Q: The target is a PqqD family protein from Priestia megaterium: MNFQTSQNVVFTETDGEAVVLDIESGIYFGLDEVGVDIWKLIEQHGSSDKVKKNMLKMYDVQEEVLEVQLHTFLESLLEKGLITSV

The starting nanobody, numbered sequentially along its chain, is: QVQLVESGGGLVQAGGSLRLSCAVSGRTSSLAAVGWFRQAPGKEREFVAGIVLLGGFTYVADSAKGRFTISRDNAKNSVYLQMDSLKPEDTALYYCAAQLLDGVRSISDPREEWYWGQGTQVTVSS

Backbone model:
Amino acid sequence: MNFQTSQNVVFTETDGEAVVLDIESGIYFGLDEVGVDIWKLIEQHGSSDKVKKNMLKMYDVQEEVLEVQLHTFLESLLEKGLITSV
Amino acid sequence: QVQLVESGGGLVQAGGSLRLSCAVSGRTSSLAAVGWFRQAPGKEREFVAGIVLLGGFTYVADSAKGRFTISRDNAKNSVYLQMDSLKPEDTALYYCAAQLLDGVRSISDPREEWYWGQGTQVTVSS
């Protein structure tokens, strides 16, 4: 699966907070530390397989658990238009 | 534990201007957005304008575009709604509202989880 961040989306970090904002719709999504890692990996790699592989190196988590959680997170971003399929 | 206090409402003739202020206090470190909504008698509360605090992006409802401007003063933790070219249809109780950074939010939907002020009345006479 390949993704890219939407062209209308900005990512902003400051003082321990992070937000992804669609500047056209005004929909925004707050990100915790794990969500920030996923977002940055999407920007860097664009491949869900590469995002998963990198996350497994970063976190002590079972692959099956990560796969479900990552899928859920990506589907939410897709549904909100914050990322798009390529 | 966020408190909002609106001020600046009043009676104004059509074509006139008002500036509403919203002072935000309490646990403000997690604020994501501040918005202005309004409710006329017998109508549902509707979005007027909003600002996403991180980045300063603003959104204005179609009915208010070109007439209303939202802005903020970080030093005073205040958000302002400048209302120009007022019409009798703008008569309503105007609410300031705040959202915390928590999940996926829409700045324009009054059904989201907002902390609400008590409102300030704007009356535009013809």
């Amino acid at each position: 699966m390949n993704f890219q961040t939407s062209q209308n989306v900005v990512f902003t970090e400051t003082d321990g907070e992070a937000v992804v904002l669609d500047i056209e719709s005004g929909i925004y999504f707050g990100l915790d530390e794990v969500g920030v890692d996923i977002w940055k990996l999407i920007e860097q790699h664009g491949s869900s397989d590469k995002v998963k592989k990198n996350m497994l190196k970063m976190y002590d988590v079972q692959e099956e658990v990560l796969e479900v959680q990552l899928h859920t997170f990506l589907e939410s971003l897709l549904e909100k238009g914050l990322i798009t399929s390529v | 534990q966020v408190q909002l206090v609106e001020s600046g409402g009043g009676l104004v003739q059509a074509g006139g201007s008002l500036r509403l202020s919203c002072a935000v206090s309490g646990r403000t470190s997690s604020l994501a957005a501040v918005g202005w909504f309004r409710q006329a008698p017998g109508k549902e509360r509707e979005f007027v304008a909003g600002i996403v605090l991180l980045g300063g992006f603003t959104y204005v409802a179609d009915s208010a575009k070109g007439r209303f401007t939202i802005s903020r003063d970080n030093a005073k933790n205040s958000v302002y709604l400048q209302m120009d070219s007022l019409k009798p249809e703008d008569t309503a109780l105007y609410y300031c509202a705040a959202q915390l950074l928590d999940g996926v939010r829409s700045i324009s939907d009054p059904r989201e989880e907002w902390y609400w002020g008590q409102g300030t009345q704007v009356t535009v006479s013809s």

A: All structures and outcomes here are predicted rather than measured, so real binding may differ.

Q: What does R105K do in the binder's CDR3?

A: The modelled interaction gets stronger, and this mutant becomes the reference, the design that further substitutions build on. The starting nanobody has no reliable placement on the target. Now K105 lies against target Y28, and their backbones share a hydrogen bond. Arginine could make that bond too, so it does not explain the preference for lysine.

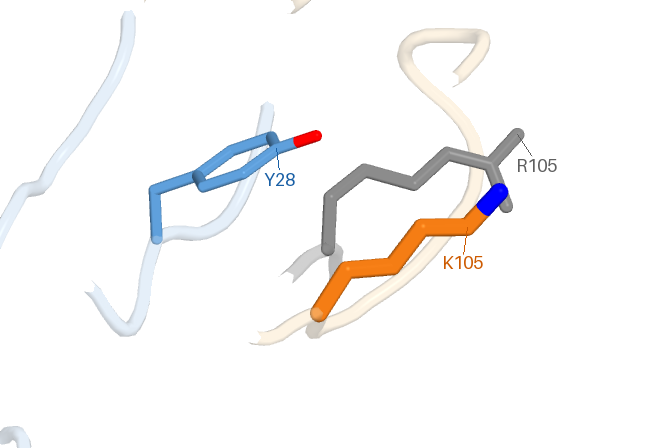
R105K beside target Y28, with the old side chain gray, the new one orange and the target's residues blue. The close-ups each come from a single predicted structure, whose polar contacts are dashed; some don't hold up in repeat predictions, and the text doesn't count them.

Q: And L54V, in CDR2?

A: The modelled interaction is about the same, so L54 stays. Leucine contacts target T12, A18 and V19, while the shorter valine keeps these and adds E13 and E17. Either hydrophobic side chain seems to suit this patch.

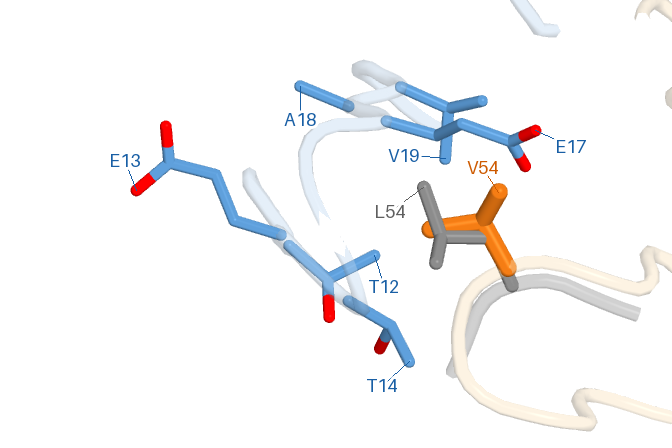
L54V with target T12, E13, T14, E17, A18 and V19.

Q: What about S106A+E112D, both in CDR3?

A: The calculation disfavors the pair. In the reference, S106 grazes target S25, G26 and I27, and E112 has no consistent contact. The mutant cannot be placed with confidence. Losing the serine hydroxyl may matter, but the two effects cannot be separated.

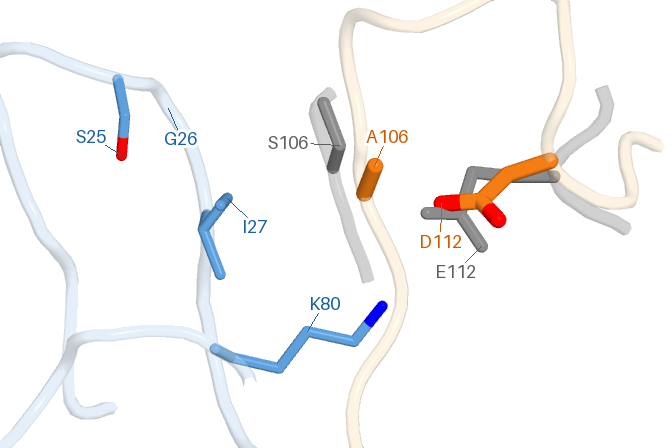
S106A+E112D laid onto the reference pose, with target S25, G26, I27 and K80.

Q: How does Y59F in CDR2 fare?

A: It is favored by the calculation and joins the reference. Both rings rest on target L21, I23 and G26, and binder L54 gains contact with target E17. Dropping the hydroxyl plausibly suits this largely nonpolar patch while preserving the ring's broad surface.

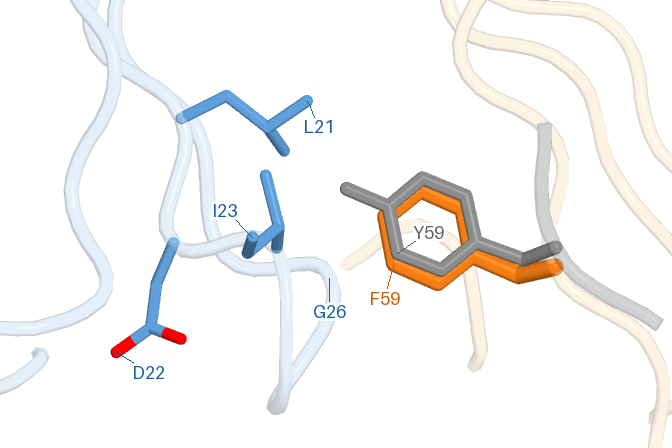
Y59F with target L21, D22, I23 and G26.

Q: What happens with G55A in the same loop?

A: The predicted strength hardly moves, and G55 is retained. Glycine only brushes target T12, whereas alanine also brushes V19 and L21. Meanwhile, binder L54 loses its packing with target T12, and binder Q99 with target Y28, which may offset any gain from the methyl group.

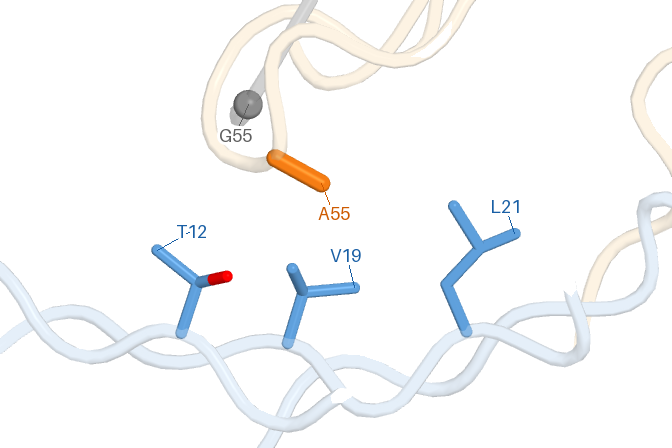
G55A with target T12, V19 and L21.

Q: And G103M+V104D+K105F in CDR3?

A: The modelled interaction gets much weaker. In the reference, G103 skims target Y28, F29 and G30, V104 sits against target F29 and K80, and K105 pairs with the backbone of target Y28. The mutant has no dependable pose. Added bulk or a negative charge beside the F29 ring could be responsible, but no substitution is isolated.

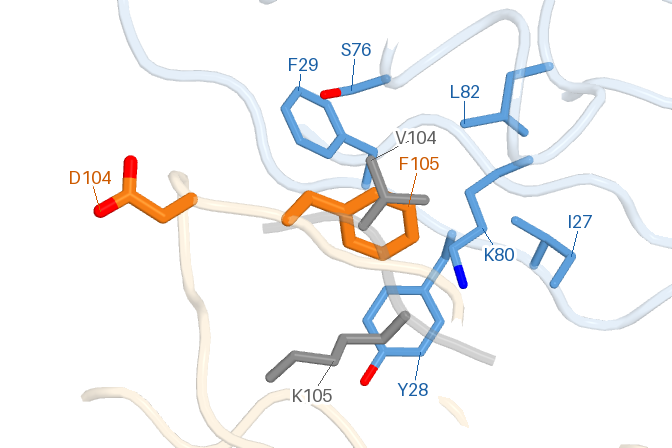
K105F and V104D laid onto the reference pose, with target I27, Y28, F29, S76, K80 and L82.

Q: What does G103V do alone?

A: It is strongly disfavored by the calculation. Glycine's light contact with target Y28, F29 and G30 gives way to a complex too uncertain to interpret. The loop may need glycine's small size or backbone freedom to lie along this stretch.

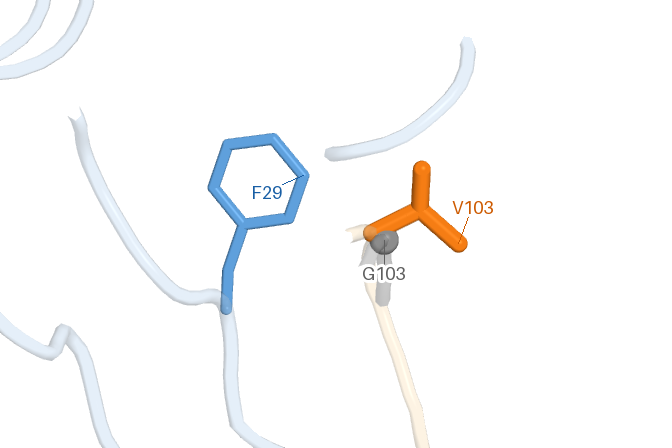
G103V with target F29.

Q: How about A32G, in CDR1?

A: This strengthens the modelled interaction and is carried forward. Alanine presses against target Y28, while glycine scarcely reaches it. Removing the methyl may give that ring room to settle, though the contacts alone do not explain the gain.

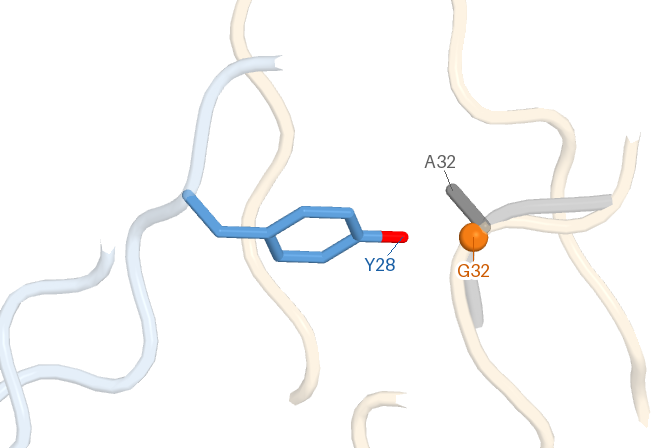
A32G with target Y28.

Q: What comes of V52I in CDR2?

A: The calculation is essentially indifferent, so the reference keeps V52. Both side chains lie against target L21 and Y28. Isoleucine is similarly branched and hydrophobic, and its extra carbon finds no new partner.

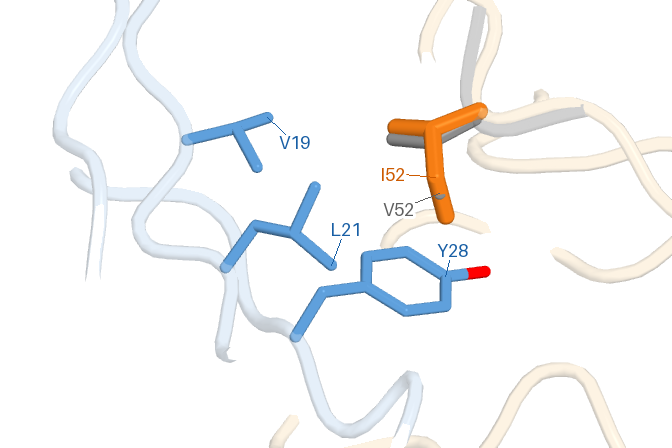
V52I with target V19, L21 and Y28.

Q: And V52I+L54V+V104A, across CDR2 and CDR3?

A: The modelled interaction gets stronger, and all three enter the reference. I52 still meets target L21 and Y28. V54 keeps target E17, A18 and V19 but loses T14, and A104 retains valine's partners, target F29 and K80.

The first two substitutions are each about neutral in earlier mutants, so the gain could come from V104A or from the combination. The contacts do not settle which.

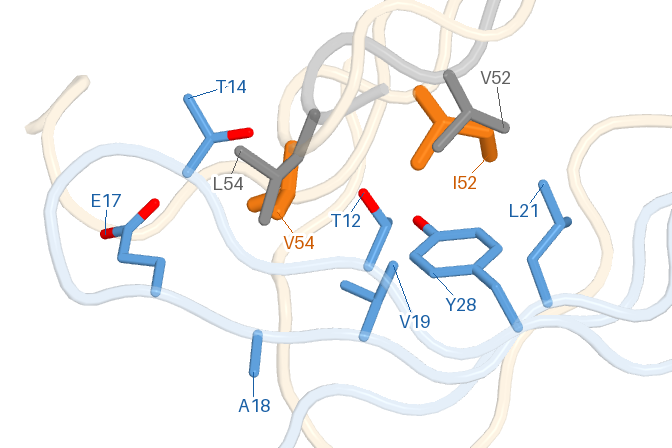
L54V and V52I with target T12, T14, E17, A18, V19, L21 and Y28.

Q: What does L100D do in CDR3?

A: It leaves the modelled interaction about level and is not kept. Either residue only grazes target Y28, although binder V54 picks up target T12 in the mutant. Tolerating a swap from hydrophobic to charged suggests that position 100 is peripheral.

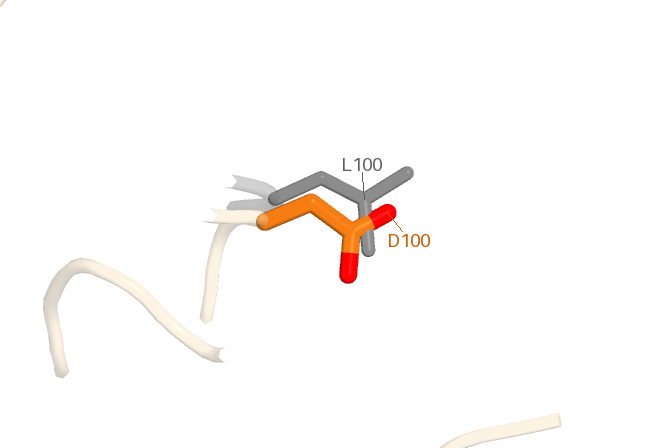
L100D, with no target residue close enough to be drawn.

Q: What about S29R+S106E+S108L, in CDR1 and CDR3?

A: The calculation heavily disfavors this mutant and gives it no trustworthy placement. The reference serines make only faint contact: S29 with target E17, S106 with target S25, G26 and I27, and S108 with target S25. Every replacement is larger, so crowding is possible, but its source is unclear.

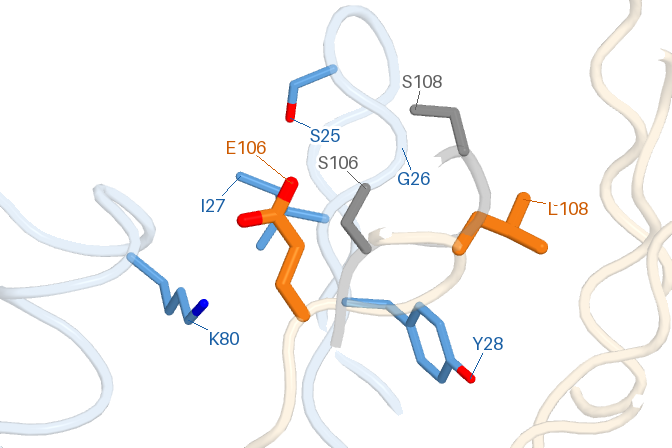
S106E and S108L laid onto the reference pose, with target S25, G26, I27, Y28 and K80.

Q: And L100D+S106E+S108L?

A: Again the modelled interaction is far weaker. With no reliable pose, the light contacts with target S25 through Y28 cannot be traced. Since L100D alone is about neutral, suspicion falls on S106E and S108L, the pair shared with the previous mutant.

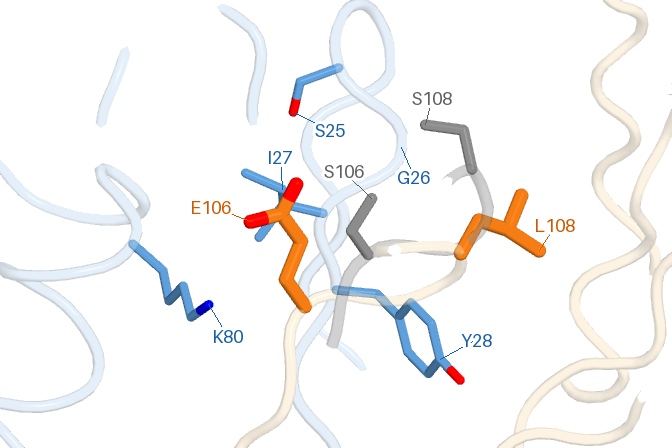
This mutant's S106E and S108L overlaid on the reference pose, with target S25 through Y28 and K80.

Q: How does F59L in CDR2 turn out?

A: The modelled interaction weakens, so F59 stays. Phenylalanine covers target L21, I23 and G26, but leucine loses L21 and only skims the other two. Binder I107 gains contact with target Y28, apparently too little to compensate. This patch seems to need a ring's reach as well as hydrophobicity.

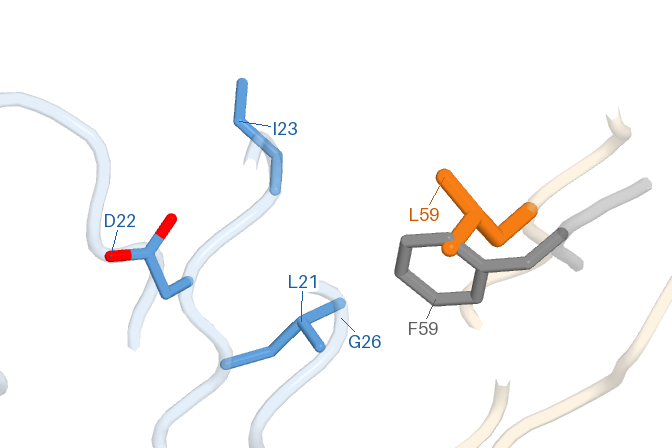
F59L with target L21, D22, I23 and G26.

Q: And I107L in CDR3?

A: It is disfavored by the calculation. The backbone hydrogen bond with target G26 survives, but the packing against that residue is lost. Isoleucine branches closer to the backbone, which probably helps it cover a glycine.

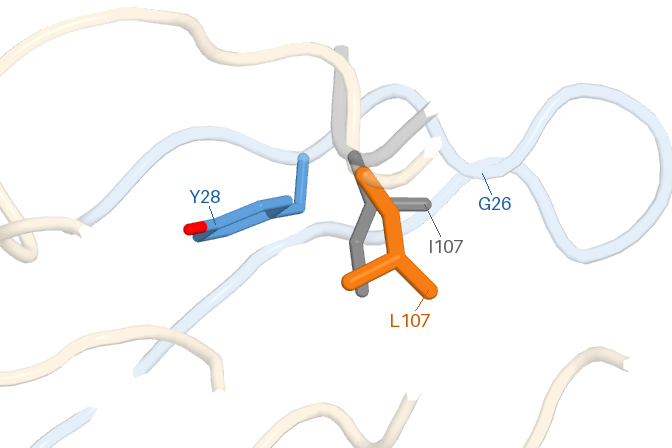
I107L with target G26 and Y28.

Q: What happens with G103L?

A: The predicted interaction is weaker, and glycine remains. Leucine still brushes target Y28 and F29 but loses G30. The penalty is milder than with the smaller valine, so size cannot be the whole explanation. Valine's branching next to the backbone may be especially awkward here.

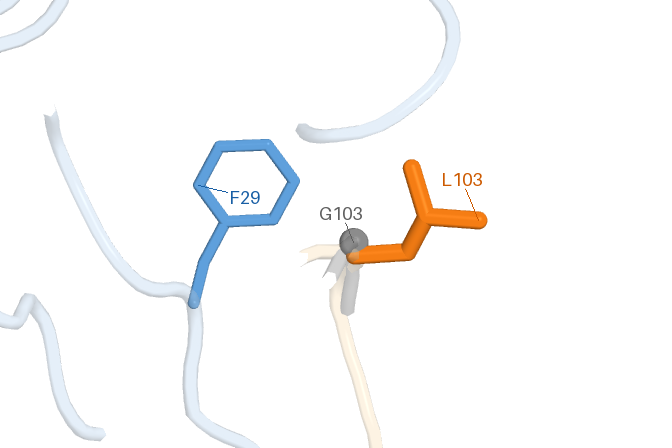
G103L with target F29.

Q: What about D102E+S108L in CDR3?

A: The calculation favors the pair, making this mutant the reference. Position 102 has no consistent target contact before or after. Where S108 only grazes target S25, L108 lies against both S25 and G26, and binder S106 gains a hydrogen bond to the backbone of target S25.

These contacts point toward the leucine, though D102E may contribute. They also make S106E the likelier problem in the triple mutants containing S108L.

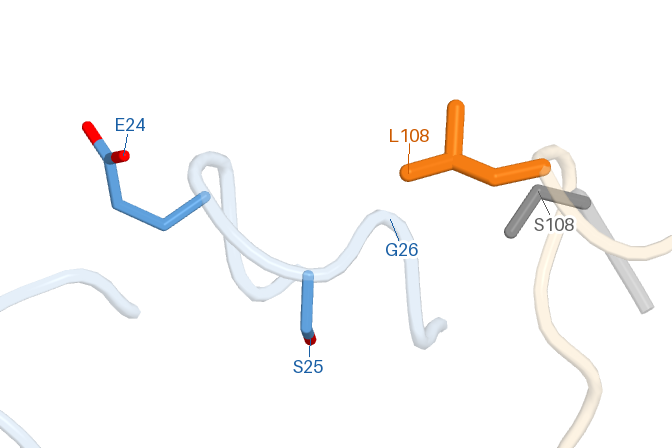
S108L with target E24, S25 and G26.

Q: Which design comes out best overall?

A: It is R105K+Y59F+A32G+V52I+L54V+V104A+D102E+S108L. Its modelled interaction is far stronger than the starting nanobody's, and its interface is predicted with moderate confidence.

Its sequence is: QVQLVESGGGLVQAGGSLRLSCAVSGRTSSLGAVGWFRQAPGKEREFVAGIILVGGFTFVADSAKGRFTISRDNAKNSVYLQMDSLKPEDTALYYCAAQLLEGAKSILDPREEWYWGQGTQVTVSS

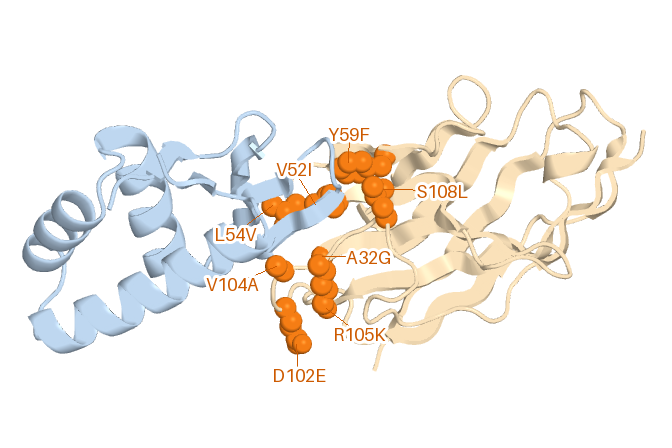
The whole final complex, with the target pale blue, the binder pale orange and side chains that differ from the start as orange spheres.

Q: What does this target want from a binder?

A: The predictions favor a CDR3 that runs along the target's backbone, with binder K105 hydrogen bonded to target Y28 and binder I107 to target G26. Around those bonds, they favor glycine at 103, a small nonpolar residue at 104 against target F29 and K80, serine at 106 and isoleucine at 107. Leucine at 108 fits over target S25 and G26.

Target Y28 is the hub, also contacted by binder A33, I52, Q99 and L101, with Q99 adding a hydrogen bond and glycine preferred to alanine at nearby position 32. In CDR2, the predictions favor hydrophobic cover: aliphatic residues at 52 and 54 over target L21 and V19, and the rings of F57 and F59 over target L21 and I23.

The calculation argues against enlarging binder G103, putting leucine at 59 or 107 and, less certainly, replacing S106.